The target is an ArnR1-like winged helix-turn-helix domain-containing protein from Sulfodiicoccus acidiphilus, or possibly one domain of it. The site is a largely helical surface of basic and hydrophobic side chains, bordered by strands and loops.

Target sequence: MRMLNKRELAIYLELRRKFGYLPFNIGDALSHMRPYFSPKVVLSVLRYLIKSGLVSEIDNFTFKLNDLEDYLFIDVVYPYLLRKASLRRRSQR

The binder is an antibody Fv, numbered sequentially along each chain.

Starting design: VH: DVKLVESGGGLVKPGGSLKLSCAASGFTFSDYWMSWVRQTPEKRLEWVAIINDKNDKAYYSDSVKGRFTISRDNAKNTLYLQMSSLKSEDTAMYYCTRDKDDEYSDGELEYWGQGTSVTVSS VL: DIQMTQSPASLSASVGETVTITCRASGNAYGLLAWYQQKQGKSPQLLVYNTNNLADGVPSRFSGSGSGTQYSLKINSLQPEDFGSYYCQHFFLMRTTFGGGTKLEIK

Here is the predicted structure of the unmutated complex.
């Protein structure tokens, strides 16, 4: 799983500013983001945000955001630190 | 090189069960979402299911929901499809596919295996 | 879910001809549309993604276009290796729908 790019982070944070962690409809998200990004871009980014665990599907058209700090620590930072510790032990003979 | 090899297909009676496997190699299997797509005898392509990289979230087409279970074993680099309550409509070639994971495109099915044949017949 | 209507279902053409295959979506597909080629006895292969982007190794005689509900795959100057079946695909988040396919045969 790769780190979010600037566009993906911007879409996540703007949706969080608008909806918080409350359920939101996909149409409302597309409308809200329209001044900044096309529906094609927002849908593509939402697909990756669901893949990364930052967005959960409640039903086919309703979603919610998950906490960014929890995602970063559990799915990015901690696995990275474990890999660094393993590589360091292998290089110390 | 990316390689996907399906197995476990065969002839089964209606109401029966079958478990398909897909052996993956040439990439870090645990980094990718994986899918099953089937091709009917009429040559139609039908999406079956997709599973996340962690084996804890799956999505199903309406035609198989409740009857099929997609799963994976990342330690064995293997994707599975457990099929139950099989119907004649499930007769198809079943393909294992890897979800495309590019910064600007995902959802396309970039790599496909050779398929494994399932026939549901009396 | 959006349904994909692909036409024609079959098409006969000669080497060197130009052909166009179309897909109509029952609602706006937002350009999230791909094309696949399947040669006889082989699995499908990705040709085009995001409406008009060629996958790696795909010859430039292939091109995709479209927007909204109407999408097309064009094959210029057909070669013997281009005969087979073609499928469009649309996806909405985690769910995928395919067109019915087009069988392209040598005349």
């Amino acid at each position: 799983m790769r780190m979010l790019n600037k566009r993906e982070l911007a879409i996540y944070l703007e949706l969080r500013r608008k909806f918080g962690y409350l359920p939101f409809n996909i149409g409302d998200a597309l409308s809200h983001m329209r001044p900044y990004f096309s529906p094609k871009v927002v849908l593509s980014v939402l697909r990756y945000l669901i893949k990364s665990g930052l967005v959960s599907e409640i039903d086919n058209f309703t979603f919610k955001l998950n906490d960014l700090e929890d995602y970063l620590f559990i799915d990015v930072v901690y696995p990275y630190l474990l890999r660094k510790a393993s590589l360091r032990r292998r290089s110390q003979r | 090189d990316v390689k996907l090899v399906e197995s476990g297909g065969g002839l089964v009676k209606p109401g029966g069960s079958l478990k398909l496997s897909c052996a993956a190699s040439g990439f870090t299997f645990s980094d990718y979402w994986m899918s099953w797509v089937r091709q009917t005898p009429e040559k139609r392509l039908e999406w079956v299911a997709i599973i996340n990289d962690k084996n804890d979230k799956a999505y199903y087409s309406d035609s198989v929901k409740g009857r099929f279970t997609i799963s994976r074993d990342n330690a064995k680099n293997t994707l599975y499809l457990q099929m139950s309550s099989l119907k004649s409509e499930d007769t198809a070639m079943y393909y294992c596919t890897r979800d495309k994971d590019d910064e600007y495109s995902d959802g396309e099915l970039e790599y496909w295996g050779q398929g494994t044949s399932v026939t549901v017949s009396s | 879910d959006i349904q994909m209507t692909q036409s024609p279902a079959s098409l006969s053409a000669s080497v060197g001809e130009t052909v166009t295959i179309t897909c109509r979506a029952s609602g706006n597909a937002y350009g999230l549309l791909a094309w696949y080629q399947q040669k006889q006895g082989k699995s499908p292969q990705l040709l085009v993604y995001n409406t008009n982007n060629l996958a790696d190794g795909v010859p430039s005689r292939f091109s995709g276009s479209g927007s909204g509900t109407q999408y097309s795959l064009k094959i210029n100057s057909l070669q013997p290796e281009d005969f087979g079946s073609y499928y469009c695909q649309h996806f909405f988040l985690m769910r995928t729908t395919f067109g019915g396919g087009t069988k392209l045969e040598i005349k």

All structures and binding outcomes here come from computation, not experiment. Each variant is built on and compared with the best design so far, called the reference.

## Variant 1: heavy-chain Y104V + light-chain Y30R

Heavy-chain Y104 rests against target R7, and light-chain Y30 against target P39 and L43. Relative to the reference, predicted binding deteriorates sharply, and the pair is dropped. No reliable pose emerges. Losing either ring could be responsible, as could placing arginine near an already basic surface.

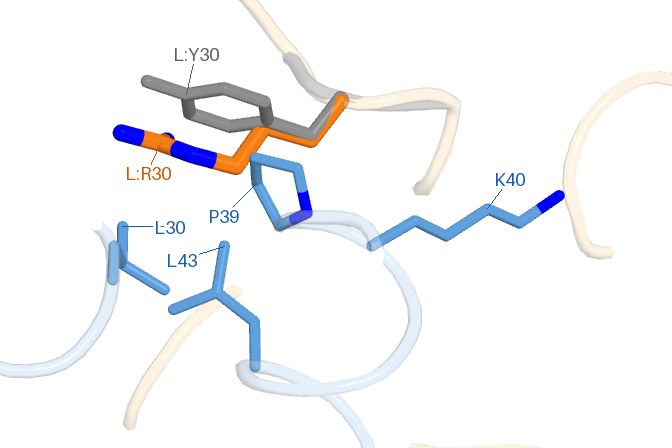
Light-chain Y30R laid onto the earlier design's pose, with the old side chain gray, the new one orange, and target L30, P39, K40 and L43 blue. Only one of the repeated predictions is pictured each time, with dashes for its possible hydrogen bonds; some don't hold up in repeat predictions, and the text doesn't count them.

## Variant 2: heavy-chain D99E + light-chain Y30F

Heavy-chain D99 forms salt bridges with target R47 and K51, while light-chain Y30 lies on target P39 and L43. This set of changes is predicted to outperform the reference and is carried forward.

Both new residues keep those contacts. Heavy-chain E103 gains a salt bridge to target R2 and stops packing against target N5. Heavy-chain D106 trades its salt bridges for a hydrogen bond to target S44 and a backbone hydrogen bond with target R47. Glutamate's longer reach may suit the basic pair, or phenylalanine its nonpolar neighbours, but the effects cannot be separated.

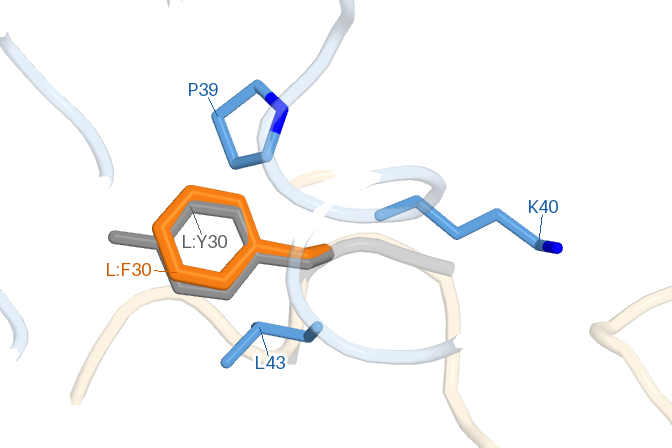
Light-chain Y30F with target P39, K40 and L43.

## Variant 3: light-chain F92I + R95L

Light-chain F92 covers target I26, L43 and F61. Light-chain R95 makes a salt bridge with target E57 and a hydrogen bond with target N60. Built into the reference, the changes greatly loosen modelled binding and are not kept. The complex cannot be modelled with confidence, perhaps because a broad hydrophobic contact and a charge pair are disturbed together.

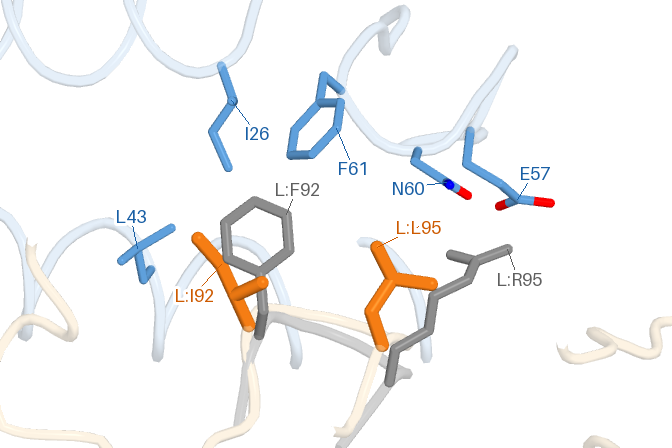
Light-chain F92I + R95L with target I26, L43, E57, N60 and F61.

## Variant 4: heavy-chain D102W + light-chain L93Q

Heavy-chain D102 has a backbone hydrogen bond with target K51, and light-chain L93 nestles among target L43, L46, R47, I50 and F63. With this pair, the binder ends up with far worse predicted binding, so the reference stands. Its placement is uncertain. Polar glutamine in a hydrophobic pocket is a likely cause, though the bulky tryptophan may contribute.

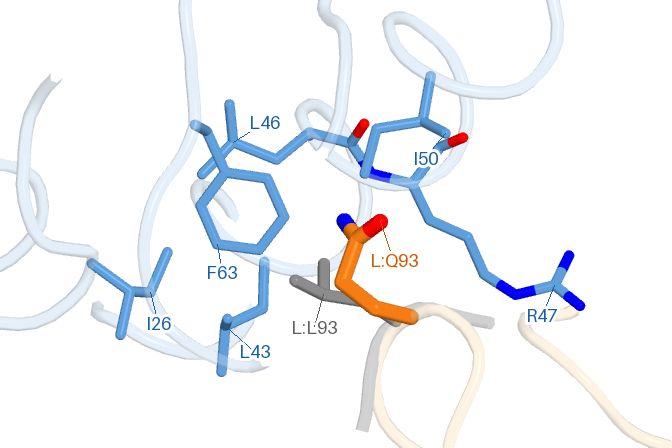
Light-chain L93Q laid onto the earlier design's pose, with target I26, L43, L46, R47, I50 and F63.

## Variant 5: heavy-chain E103Y + light-chain F92S

Heavy-chain E103 pairs with target R2, and light-chain F92 sits on target I26, L43 and F61. According to the prediction, this variant binds far worse than the reference, and it is set aside. The tyrosine lies against target R2 and Y48 without a salt bridge, while the serine finds no lasting contact. Uncovering the hydrophobic patch probably hurts, but the lost charge may also matter.

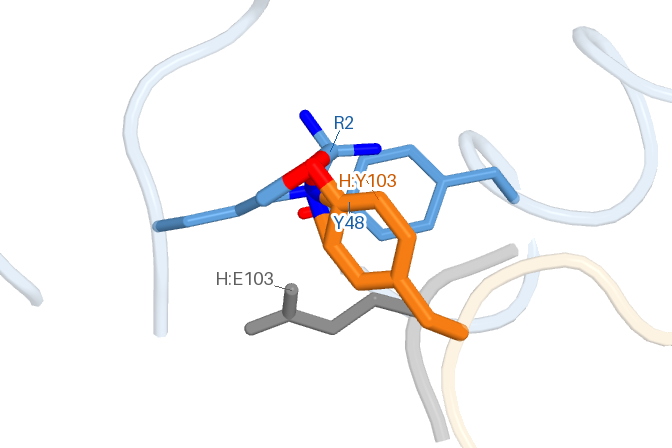
Heavy-chain E103Y with target R2 and Y48.

## Variant 6: light-chain L32F

Light-chain L32 leans on target K40 and L43. Against the reference, computed binding falls steeply, so leucine stays. There is no dependable pose to inspect, but a rigid ring may be too large for the space beside this helix.

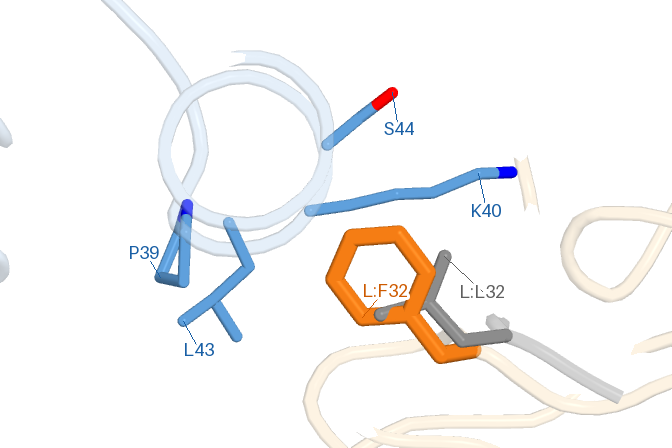
Light-chain L32F with target P39, K40, L43 and S44.

## Variant 7: heavy-chain D102Y + D106N

Heavy-chain D102 and D106 make backbone hydrogen bonds with target K51 and R47 respectively, and the latter aspartate also bonds to target S44. In the prediction, the pair outperforms the reference, and both changes are kept.

The asparagine preserves its predecessor's bonds, while the tyrosine has no stable target contact. Heavy-chain Y104 gains packing against target E8 and V45, light-chain N50 hydrogen-bonds to target K40, and heavy-chain E103 loses its salt bridge to target R2. Removing negative charge may let this acidic CDR-H3 loop settle more favorably, though neither change can be credited alone.

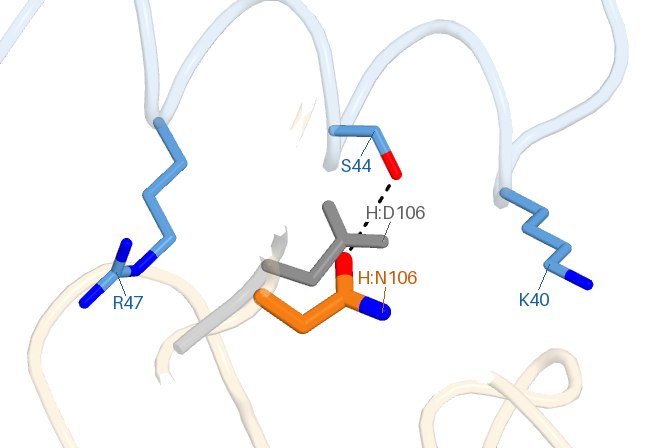
Heavy-chain D106N with target K40, S44 and R47.

## Variant 8: heavy-chain E110D

Heavy-chain E110, near the end of CDR-H3, makes no persistent contact with the target. Introduced into the reference, the change weakens predicted binding and is dropped. Aspartate makes no such contact either, so the contacts do not explain the loss.

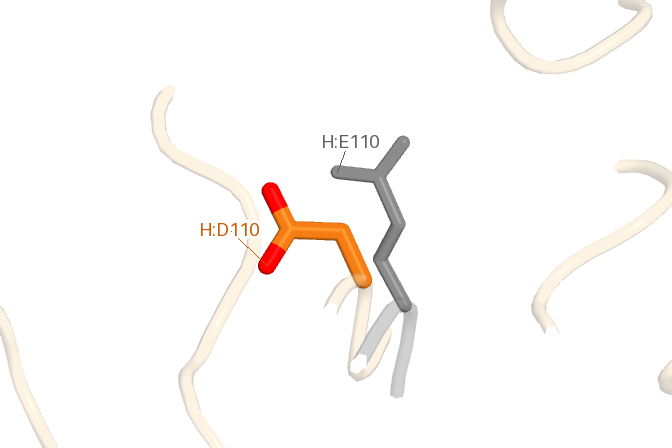
Heavy-chain E110D, with no target residue near enough to draw.

## Variant 9: heavy-chain G107H + light-chain R95Y

Heavy-chain G107 only grazes target R47, while light-chain R95 touches and hydrogen-bonds to target N60. As for this pair, the binder is expected to bind far worse, and the reference is retained.

The histidine packs against target R47 and hydrogen-bonds to it, but the tyrosine merely brushes target E57 and N60. Heavy-chain Y59 also loses contact with target E57. Weaker polar contacts at this edge, or the loss of glycine's flexibility, may outweigh the gain.

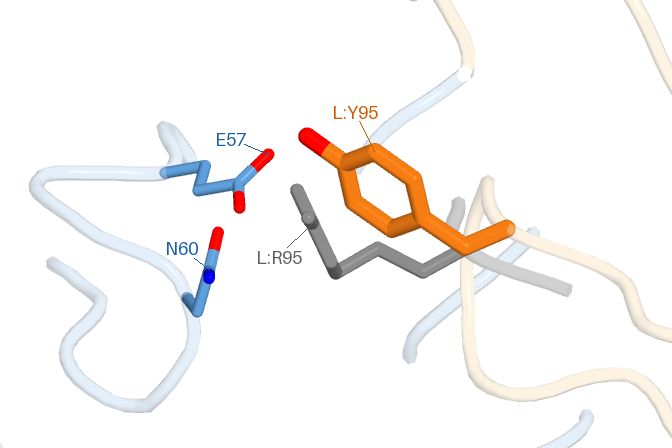
Light-chain R95Y with target E57 and N60.

## Variant 10: light-chain F92A

The ring of light-chain F92 spans target I26, L43 and F61. The model has this variant binding far worse than the reference, and it is discarded. Alanine makes no steady contact with the target. As the only change, it points to the ring's hydrophobic packing as a major support of the interface.

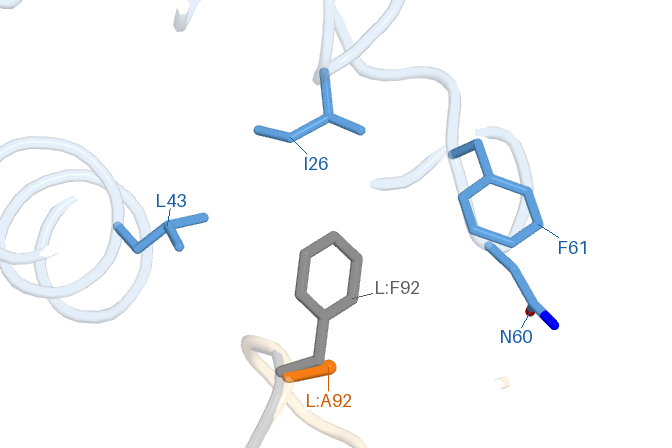
Light-chain F92A with target I26, L43, N60 and F61.

## Variant 11: heavy-chain Y104D + N106D

Heavy-chain Y104 hydrogen-bonds to target N5 and E8 and lies against target E8, S44, V45 and Y48. Heavy-chain N106 bonds with target S44 and R47. Relative to the reference, predicted binding deteriorates, and neither change is kept.

Heavy-chain D104 has no lasting target contact, whereas heavy-chain D106 retains the asparagine's bonds. The missing ring is a plausible cause, although added negative charge in the loop may share the blame.

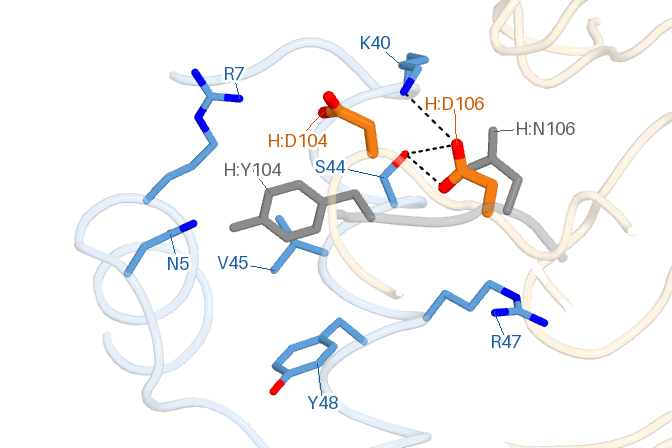
Heavy-chain Y104D + N106D with target N5, R7, K40, S44, V45, R47 and Y48.

## Variant 12: heavy-chain Y104F

This change removes the hydroxyl from heavy-chain Y104, which bonds to target N5 and E8 and rests by target V45 and Y48. In computed standing, the variant roughly matches the reference, which keeps its tyrosine. Phenylalanine lies against target R7, E8 and V45 without the hydrogen bonds, suggesting that the ring matters more than the hydroxyl.

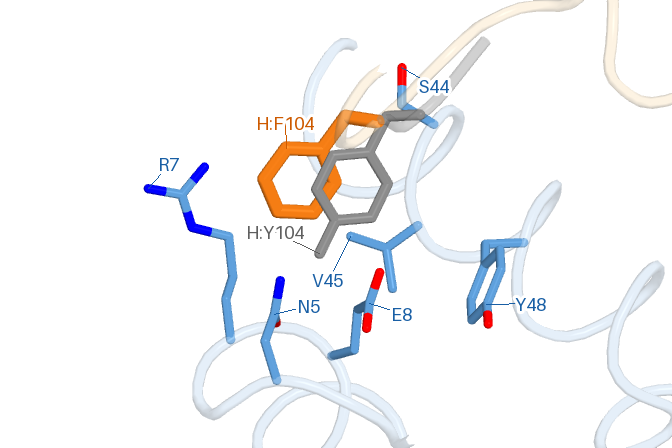
Heavy-chain Y104F with target N5, R7, E8, S44, V45 and Y48.

## Variant 13: heavy-chain N52S

Heavy-chain N52, in CDR-H2, has no stable contact with the target. Built into the reference, the change tightens predicted binding and is carried forward. Serine has no stable contact either, so the gain is unexplained by contacts. An indirect effect on loop shape is possible.

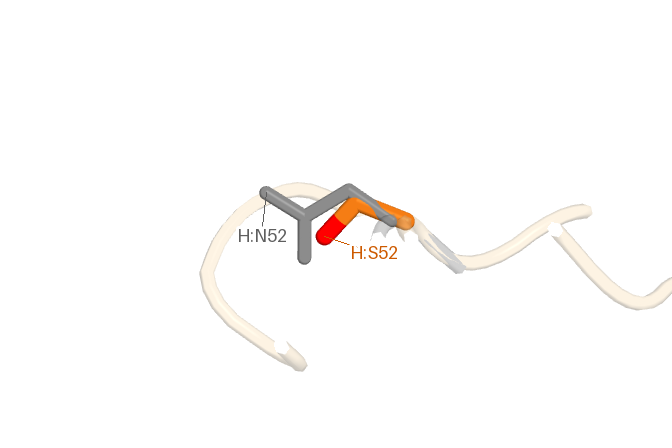
Heavy-chain N52S, with no target residue near enough to draw.

## Variant 14: heavy-chain E103W + G107L

Heavy-chain E103 and G107 only skim target R2 and R47 respectively. With these changes, modelled binding ends up far worse, and the reference stands.

Both larger side chains now press against those partners. However, heavy-chain Y104 loses its hydrogen bonds to target N5 and E8, and heavy-chain Y59 leaves target E57. Extra bulk may distort CDR-H3 at a cost that the new contacts do not repay.

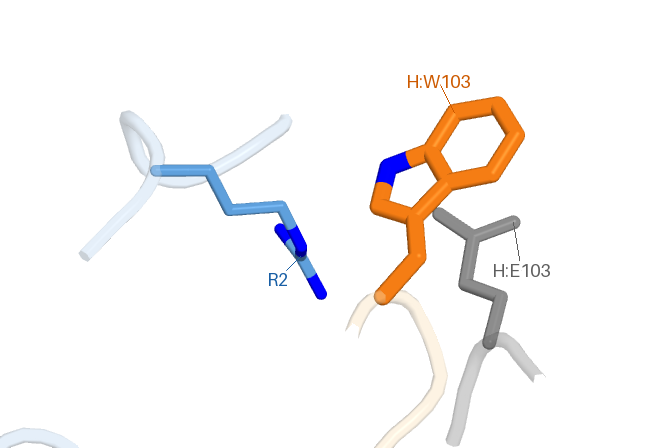
Heavy-chain E103W with target R2.

## Variant 15: heavy-chain K57W

Heavy-chain K57 lightly touches target I50, G53, V55 and S56. According to the prediction, the variant binds far worse than the reference, so lysine stays. Tryptophan finds no lasting contact, and heavy-chain Y104 loses its hold on target N5 and E8. The large ring may shift how the heavy chain sits.

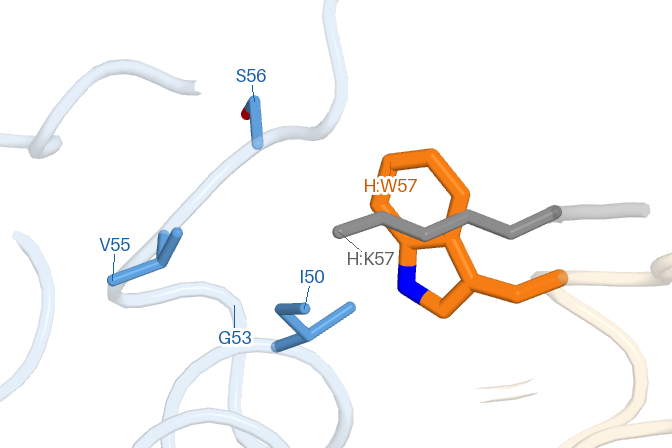
Heavy-chain K57W with target I50, G53, V55 and S56.

## Variant 16: light-chain F92R

Light-chain F92 occupies the patch formed by target I26, L43 and F61. Compared with the reference, predicted binding declines, and the change is dropped.

Arginine still lies against target F61 and hydrogen-bonds to the backbone of target N60, but gives up target I26 and L43. Its long side chain seems to replace part of the ring's contribution, which alanine cannot do.

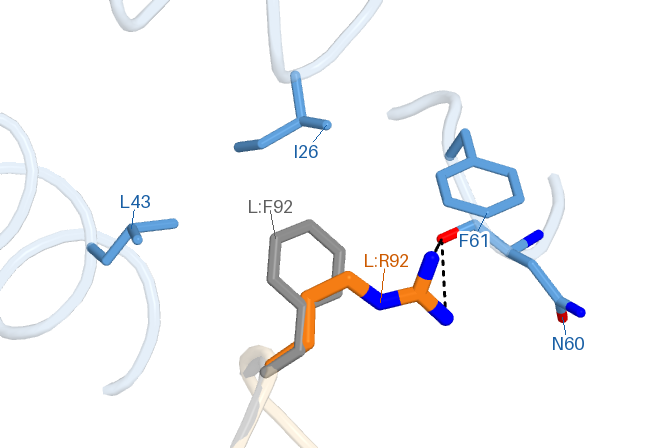
Light-chain F92R with target I26, L43, N60 and F61.

## Variant 17: light-chain L32Y

Light-chain L32 sits against target K40 and L43. The variant is predicted to underperform the reference by a wide margin and is not kept.

Tyrosine retains both contacts and adds a hydrogen bond to the backbone of target K40, yet heavy-chain Y104 comes away from target S44, V45 and Y48. Together with light-chain L32F, this suggests that an aromatic ring here disturbs the wider fit.

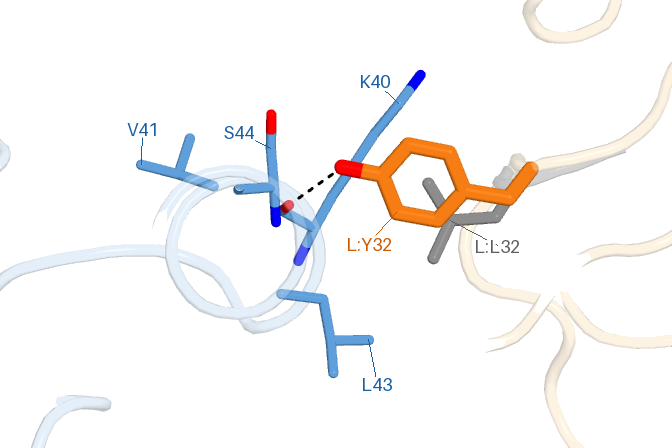
Light-chain L32Y with target K40, V41, L43 and S44.

## The final design

The best design is variant 13, which carries heavy-chain N52S + D99E + D102Y + D106N and light-chain Y30F. It is predicted to bind far better than the starting design, with a confidently modelled interface.

Final design: VH: DVKLVESGGGLVKPGGSLKLSCAASGFTFSDYWMSWVRQTPEKRLEWVAIISDKNDKAYYSDSVKGRFTISRDNAKNTLYLQMSSLKSEDTAMYYCTREKDYEYSNGELEYWGQGTSVTVSS VL: DIQMTQSPASLSASVGETVTITCRASGNAFGLLAWYQQKQGKSPQLLVYNTNNLADGVPSRFSGSGSGTQYSLKINSLQPEDFGSYYCQHFFLMRTTFGGGTKLEIK

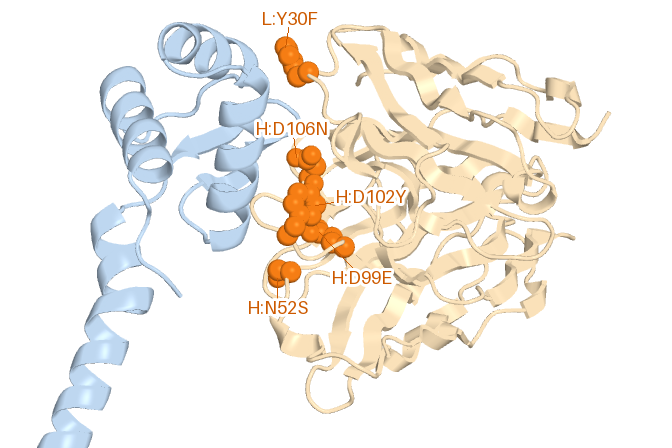
The whole final complex, with the target pale blue, the binder pale orange and side chains that differ from the start as orange spheres.

## What this target wants

The predictions favor a hydrophobic core built around CDR-L3. Light-chain F92 is the best-supported anchor, with its ring over target I26, L43 and F61. Light-chain L93 and M94 extend the packing toward target I50, and light-chain F30 and L32 cover the helix around target K40 and L43.

Around that core, the favored design has complementary charges: heavy-chain E99 for target R47 and K51, and light-chain R95 for target E57. It also has neutral, polar heavy-chain N106, although the evidence for all three comes from paired changes. Heavy-chain position 104 appears to want an aromatic ring, either tyrosine or phenylalanine, and serine is favored over asparagine at heavy-chain position 52 despite lacking steady contact.

The predictions argue against small or charged residues at light-chain position 92, aromatic rings at light-chain position 32 and tryptophan at heavy-chain position 57. Paired changes also suggest avoiding a polar residue at light-chain position 93 and bulk at heavy-chain positions 103 and 107. Larger side chains that add local contacts often cost others elsewhere, so the predictions favor preserving the fit of both chains together.